# Mutating a minibinder against bacterial ferredoxin

The target was a bacterial ferredoxin, possibly a single domain of it: MQVYKGLNYGGSEWTPKFVASIDPEKCIGCGRCVKVCSQGVLGFGYLDDGEEDRMRASIANKDKCIGCRACGMTCVKKAYSFEPKAV

The starting minibinder had this sequence: GPLSPEEEEEAERRYQEGFRHSLERFRFNKEIERELIREIRRVAEDPDSDLKEFKFLLVQLRYNAGLDKETMKKRLGGASVEMINELEELLAQ

All structures and binding effects described here were computed, so experiments might tell a different story.

## Trial 1: G18L and E88Q

The binder's Gly18, in helix 1, lay just within reach of target Val36, Ala70, Met73 and Thr74, while Glu88, in helix 4, had no consistent partner. The double mutant was predicted to bind worse, so the starting design remained the current lead. It could not be placed reliably on the target. Leucine may have been too large for the space, although neither mutation was tested alone.

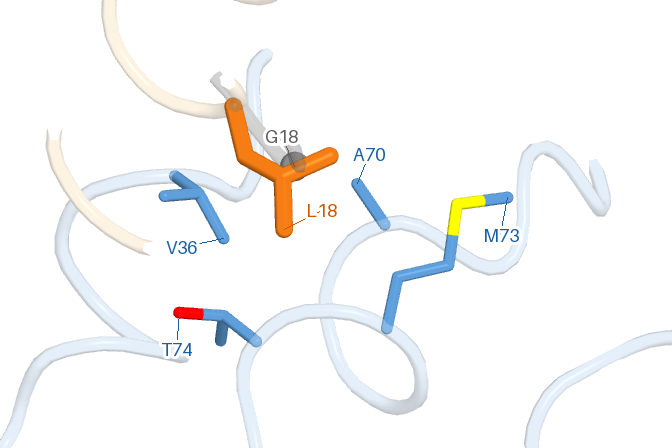
G18L beside target Val36, Ala70, Met73 and Thr74, with the old residue in gray, the new one in orange and the target's residues in blue. Throughout, dashed lines are the polar contacts of just the one model drawn; a bond that most other predictions lack is treated as absent in the text.

## Trial 2: A11K

Ala11, in binder helix 1, rested against target Arg32 and Val76. With lysine there, the design was predicted to bind worse than the current lead, and its position on the target became uncertain. The site probably suited alanine's compact shape, and lysine also brought a positive charge close to the target's arginine.

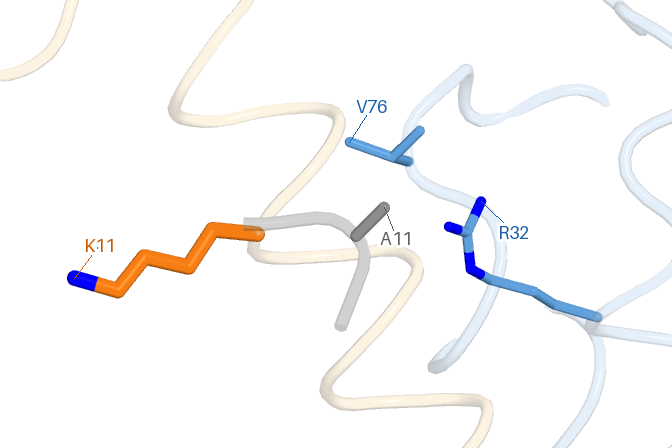
A11K, overlaid on the earlier pose, with target Arg32 and Val76.

## Trial 3: R14L and F26Q

In binder helix 1, Arg14 hydrogen-bonded to the backbone of target Met73 and Cys75, leaned on Met73, Thr74 and Val76, and bonded to Thr74 through its own backbone. Binder Phe26 grazed target Ser38 and Gln39. This pair was predicted to bind better and became the current lead.

Leu14 lost the hydrogen bonds but still lay against target Thr74 and Val76, and Gln26 settled against target Ser38. Leucine may have suited the methyl groups of its neighbors, or glutamine its polar surroundings, but their contributions could not be separated.

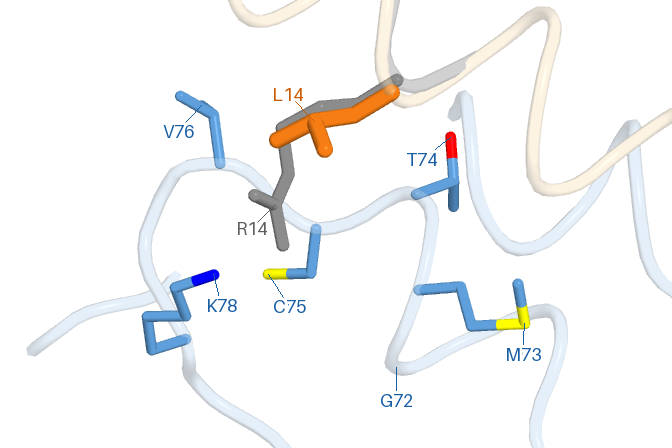
R14L with target Met73, Thr74, Cys75 and Val76.

## Trial 4: Q60E and R62E

In binder helix 2, Gln60 touched and hydrogen-bonded to target Tyr4, while Arg62 lay against target Asp63 and bonded to its backbone. The variant was predicted to bind worse than the current lead. Glu60 kept the hydrogen bond, but Glu62 had no lasting contact, and binder His21 no longer pressed on target Cys68. Placing a negative charge near the target's aspartate was a plausible cause.

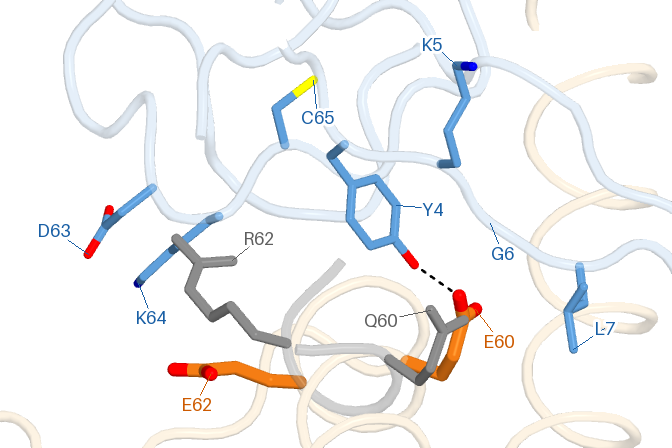
Q60E and R62E with target residues including Tyr4 and Asp63.

## Trial 5: Y15E and Q26D

Tyr15, in binder helix 1, lay across target Arg32, Lys35 and Val36, its backbone bonded to Thr74. Binder Gln26 touched target Ser38. Predicted to bind worse, this variant did not replace the current lead.

Glu15 formed salt bridges with target Arg32 and Lys35, and Asp26 hydrogen-bonded to target Gln39, but position 15 lost its packing against Lys35 and Val36. Exposed salt bridges compete with water and may have been worth less than the ring's broad contact.

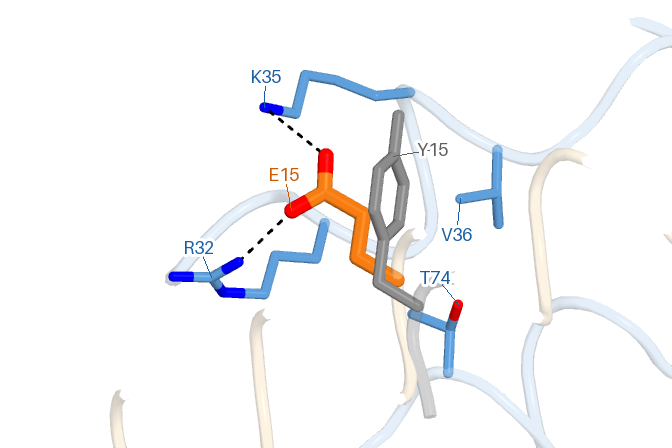
Y15E with target Arg32, Lys35, Val36 and Thr74.

## Trial 6: L3K and A11L

Leu3, in the binder's opening loop, touched target Ile28 and Val76, and binder Ala11 met target Arg32 and Val76. The resulting design was predicted to bind far worse than the current lead, and no dependable arrangement emerged. Lysine may have spoiled a hydrophobic contact, leucine may have crowded the alanine site, or both.

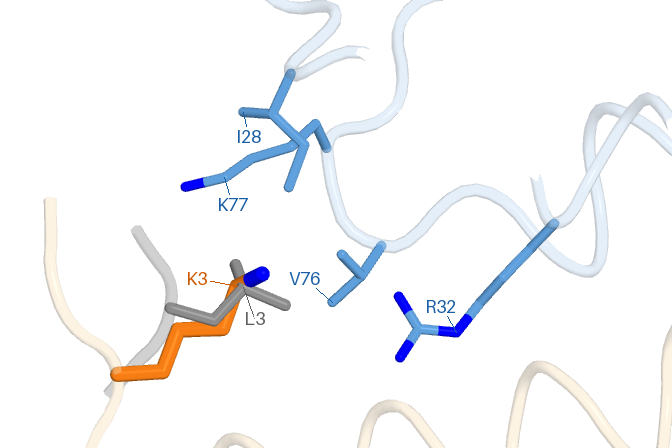
L3K, overlaid on the earlier pose, with target Ile28, Arg32, Val76 and Lys77.

## Trial 7: G18A

In the current lead, binder Gly18 only brushed target Val36, Ala70 and Met73. With alanine in its place, the design was predicted to bind far better, and the mutation was carried forward.

The new methyl group nestled against target Ala70, Met73 and Thr74. Binder Ser22 and Gln26 gained hydrogen bonds to the backbone of target Ser38, and binder Arg25 bonded to target Asn8, although binder Leu14 and Tyr15 gave up some contacts. Alanine probably filled a small gap that leucine had overfilled. It also favors a helix more than glycine does.

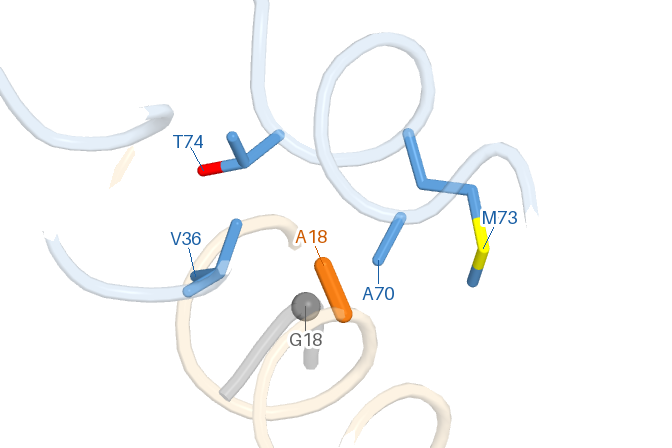
G18A with target Val36, Ala70, Met73 and Thr74.

## Trial 8: L14F and R25A

Binder Leu14 now only skimmed target Met73, Thr74 and Val76. Farther along helix 1, Arg25 hydrogen-bonded to target Asn8 and the Leu7 backbone and lay against Trp14 and Cys68. Compared with the current lead, the pair was predicted to bind worse.

Phe14 reached target Thr74 and Val76, but Ala25 retained only the contact with target Cys68. Losing arginine's reach and hydrogen bonds probably outweighed any gain from the ring.

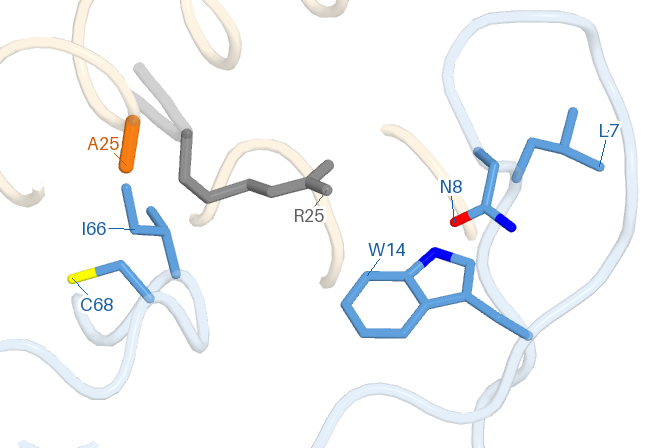
R25A with target Leu7, Asn8, Trp14 and Cys68.

## Trial 9: E7P and A11G

Early in binder helix 1, Glu7 made slight contact with target Lys77, as did Ala11 with target Arg32, Thr74 and Val76. This design was predicted to bind much worse than the current lead and had no trustworthy placement. Proline lacks a backbone hydrogen-bond donor and glycine adds flexibility, so either could have weakened the helix.

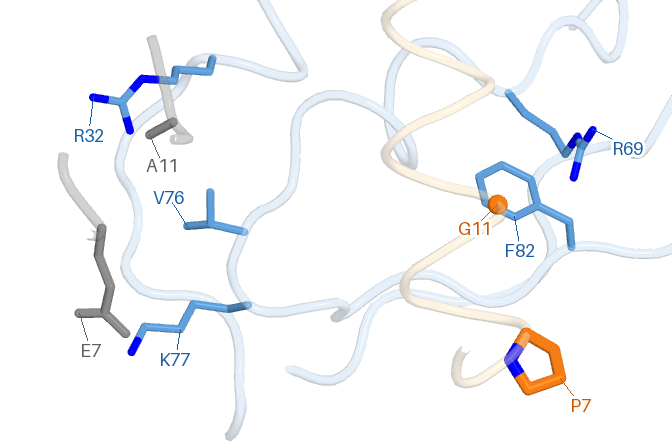
E7P and A11G, overlaid on the earlier pose, with target residues including Arg32, Val76 and Lys77.

## Trial 10: E24I

Glu24, in binder helix 1, had no persistent contact with the target. The isoleucine variant was predicted to bind far worse than the current lead.

Ile24 had no steady partner either. Elsewhere, binder Glu7 and Leu14 gained contacts, while binder Arg25, Gln26 and Val59 lost interactions with target Asn8, Ser38 and Val87, respectively. The effect may have been indirect, since contacts at the mutated site did not explain it.

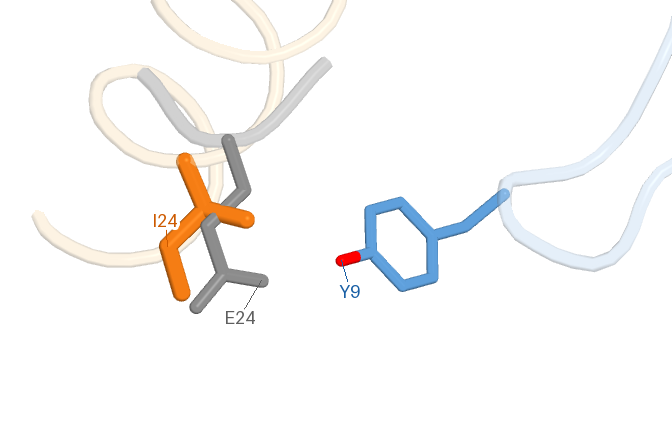
E24I with target Tyr9.

## Trial 11: S22V and R62M

Ser22, in binder helix 1, hydrogen-bonded to target Ser38 and to the backbone of Val36 and Ser38. Binder Arg62 held target Asp63 through a salt bridge and a bond to its backbone. The current lead stayed, as the variant was predicted to bind far worse.

Val22 made only glancing contacts, and Met62 lay against target Tyr4 instead. Valine has no hydroxyl and methionine no charge, so the loss of either polar attachment could have been responsible.

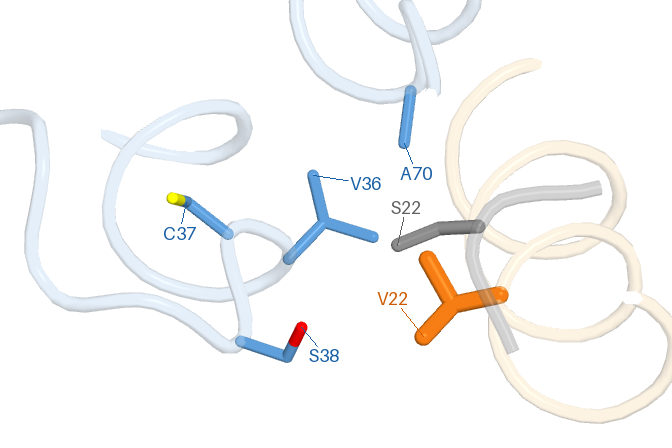
S22V with target Val36, Cys37, Ser38 and Ala70.

## Trial 12: Y15F and A79P

Binder Tyr15 covered target Arg32, Lys35 and Val36, whereas Ala79, in binder helix 4, had no regular target contact. Together the mutations gave a design predicted to bind better, and it became the current lead.

Phe15 kept the same partners, suggesting that the ring did not need its hydroxyl. Pro79 stayed out of the interface, and binder Arg62 lost its bond to the backbone of target Asp63. These contacts left the gain unexplained, and neither mutation could be credited alone.

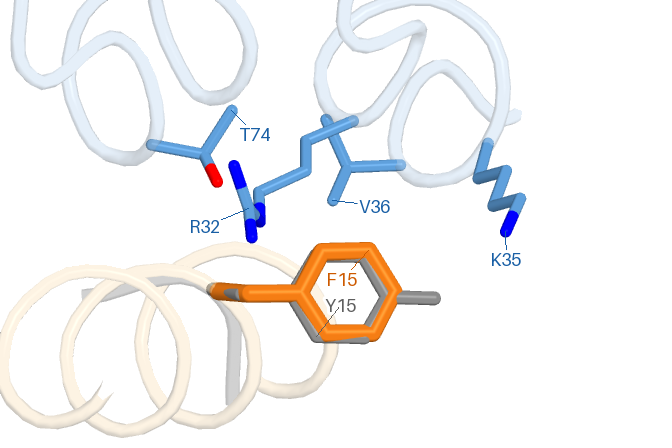
Y15F with target Arg32, Lys35, Val36 and Thr74.

## Trial 13: V59P

Val59, in binder helix 2, sat against target Val87. With proline there, the binder was predicted to bind much worse than the current lead. Pro59 lost that hydrophobic contact and merely grazed target Tyr4. It may also have distorted a helix that carried several other interface residues.

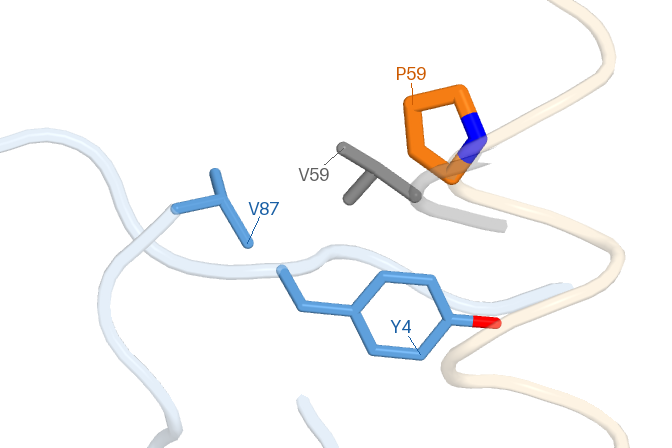
V59P with target Tyr4 and Val87.

## Trial 14: G66Y

Gly66, in a binder loop, lightly touched the target from Asp63 to Ile66. Against the current lead, the tyrosine variant was predicted to bind far worse. Tyr66 pressed on target Ile66, but binder Arg25 lost its bond to target Asn8, and binder Tyr63 parted from target Lys85. The loop may have depended on glycine's small size or backbone freedom.

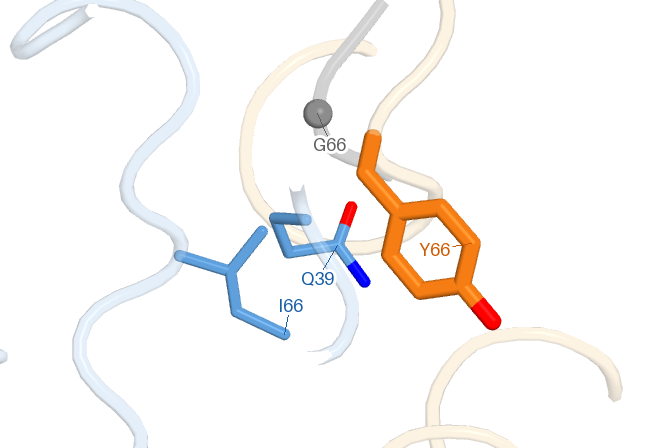
G66Y with target Gln39 and Ile66, the earlier binder overlaid on the new pose.

## Trial 15: E17L

Glu17, in binder helix 1, made only marginal contact with target Met73. The mutant was predicted to bind about as well as the current lead, which was kept. Leu17 touched that methionine just as lightly, suggesting that this position was too peripheral for a hydrophobic side chain to help.

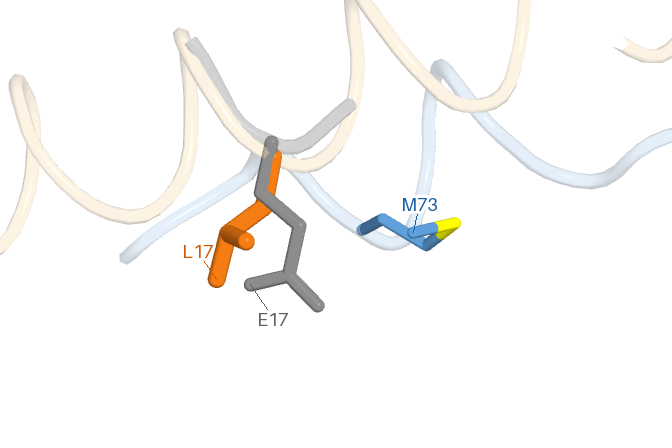
E17L with target Met73.

## Trial 16: A18F and G66Y

Binder Ala18 fitted against target Ala70, Met73 and Thr74, and binder Gly66 skirted target residues Asp63 to Ile66. The combination was predicted to bind far worse than the current lead, with no reliable binding geometry. Phenylalanine probably overfilled the alanine site, but G66Y had already been harmful alone, so the share due to A18F was unclear.

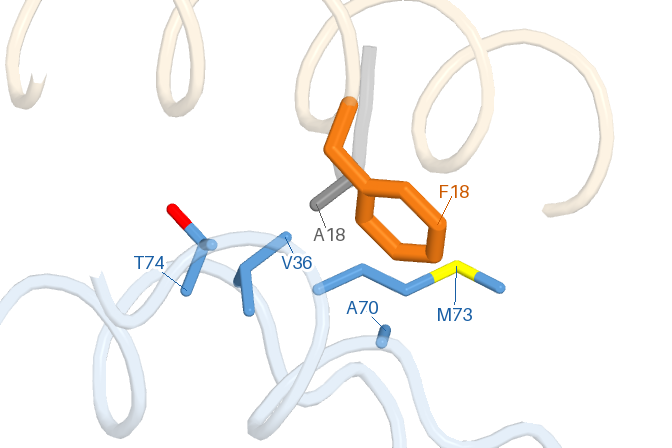
A18F with target Val36, Ala70, Met73 and Thr74.

## Trial 17: E8W

Glu8, in binder helix 1, formed a salt bridge with target Arg32. Substituting tryptophan gave a design predicted to bind much worse than the current lead. Its placement was too uncertain to reveal new contacts. A bulky, neutral ring was probably a poor replacement for the charge pairing.

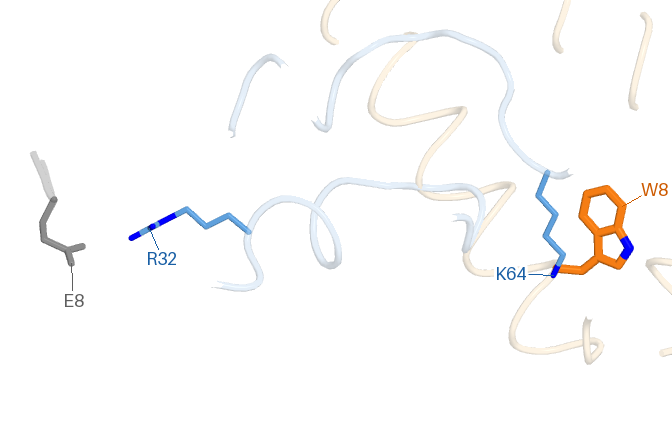
E8W, overlaid on the earlier pose, with target Arg32 and Lys64.

## Trial 18: S22E and Y63L

Binder Ser22 bonded to the backbone of target Val36 and Ser38, while Tyr63, in binder helix 2, lay among target Tyr4, Phe18, Lys85 and Val87. This variant was predicted to bind far worse than the current lead and found no well-defined position. Glutamate may have been too long for serine's close bonds, and leucine too small to span the tyrosine's partners.

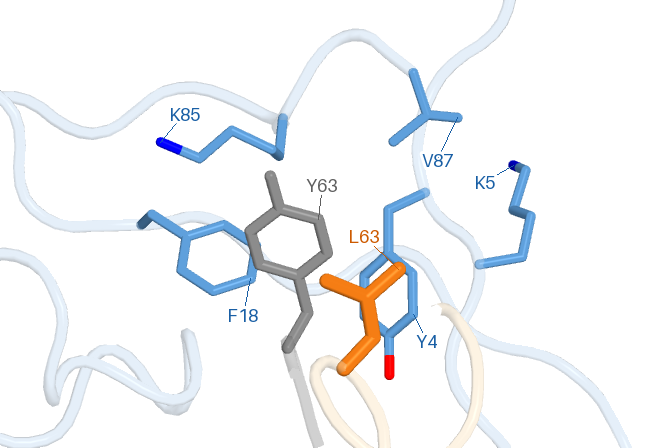
Y63L, overlaid on the earlier pose, with target Tyr4, Phe18, Lys85 and Val87.

## Trial 19: R62F and A65V

In binder helix 2, Arg62 formed a salt bridge with target Asp63, and Ala65 brushed target Gln39 and Ile66. Relative to the current lead, the pair was predicted to bind far worse.

Phe62 had no stable partner, and Val65 only grazed target Ile66. Binder Ser22 lost its bond to target Ser38, and binder Tyr63 its contact with target Phe18. The missing salt bridge was a likely contributor, though valine's weak preference for helices could also have mattered.

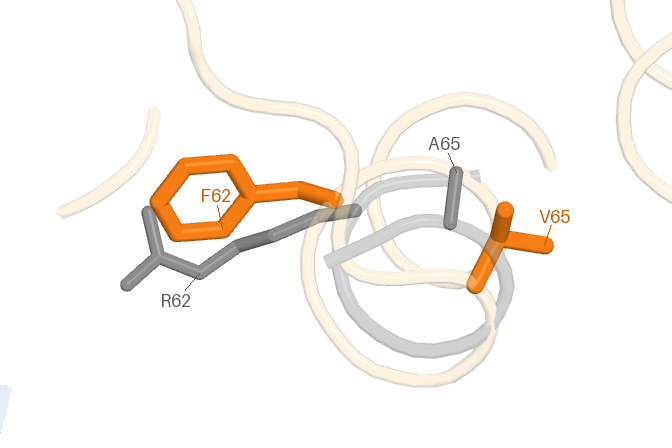
R62F and A65V, the earlier binder overlaid on the new pose, with no target residue near enough to be drawn.

## The final design and what the predictions favor

The best design came from trial 12 and carried R14L, Y15F, G18A, F26Q and A79P. It was predicted to bind far better than the start, with a confidently modelled interface.

Its sequence was: GPLSPEEEEEAERLFQEAFRHSLERQRFNKEIERELIREIRRVAEDPDSDLKEFKFLLVQLRYNAGLDKETMKKRLGGPSVEMINELEELLAQ

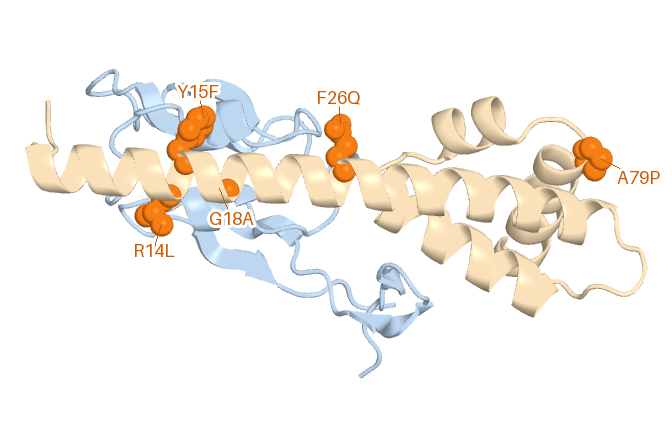
The final complex, with the target in pale blue, the binder in pale orange and side chains that differ from the start as orange spheres.

Along binder helix 1, the predictions most clearly favored alanine at position 18, a small side chain against target Ala70, Met73 and Thr74. They also favored Glu8 and a compact Ala11 beside target Arg32. Paired mutations gave less direct support for an aromatic ring at position 15 across target Arg32, Lys35 and Val36, a small hydroxyl side chain at 22 for the target backbone, and arginine at 25 reaching target Asn8 and Trp14. Binder His21 and Phe28 also lined the interface but were never varied.

Along binder helix 2, the favored design placed Val59 against target Val87, a positive Arg62 opposite target Asp63, and an aromatic Tyr63 among target Tyr4, Phe18, Lys85 and Val87.

The predictions disfavored designs with bulky residues at binder positions 11, 18 or 66, proline in the contacting helices, or broken charge pairs with target Arg32 or Asp63. They also favored keeping binder Glu24 over isoleucine, a reminder that a residue without target contacts is not necessarily free to change.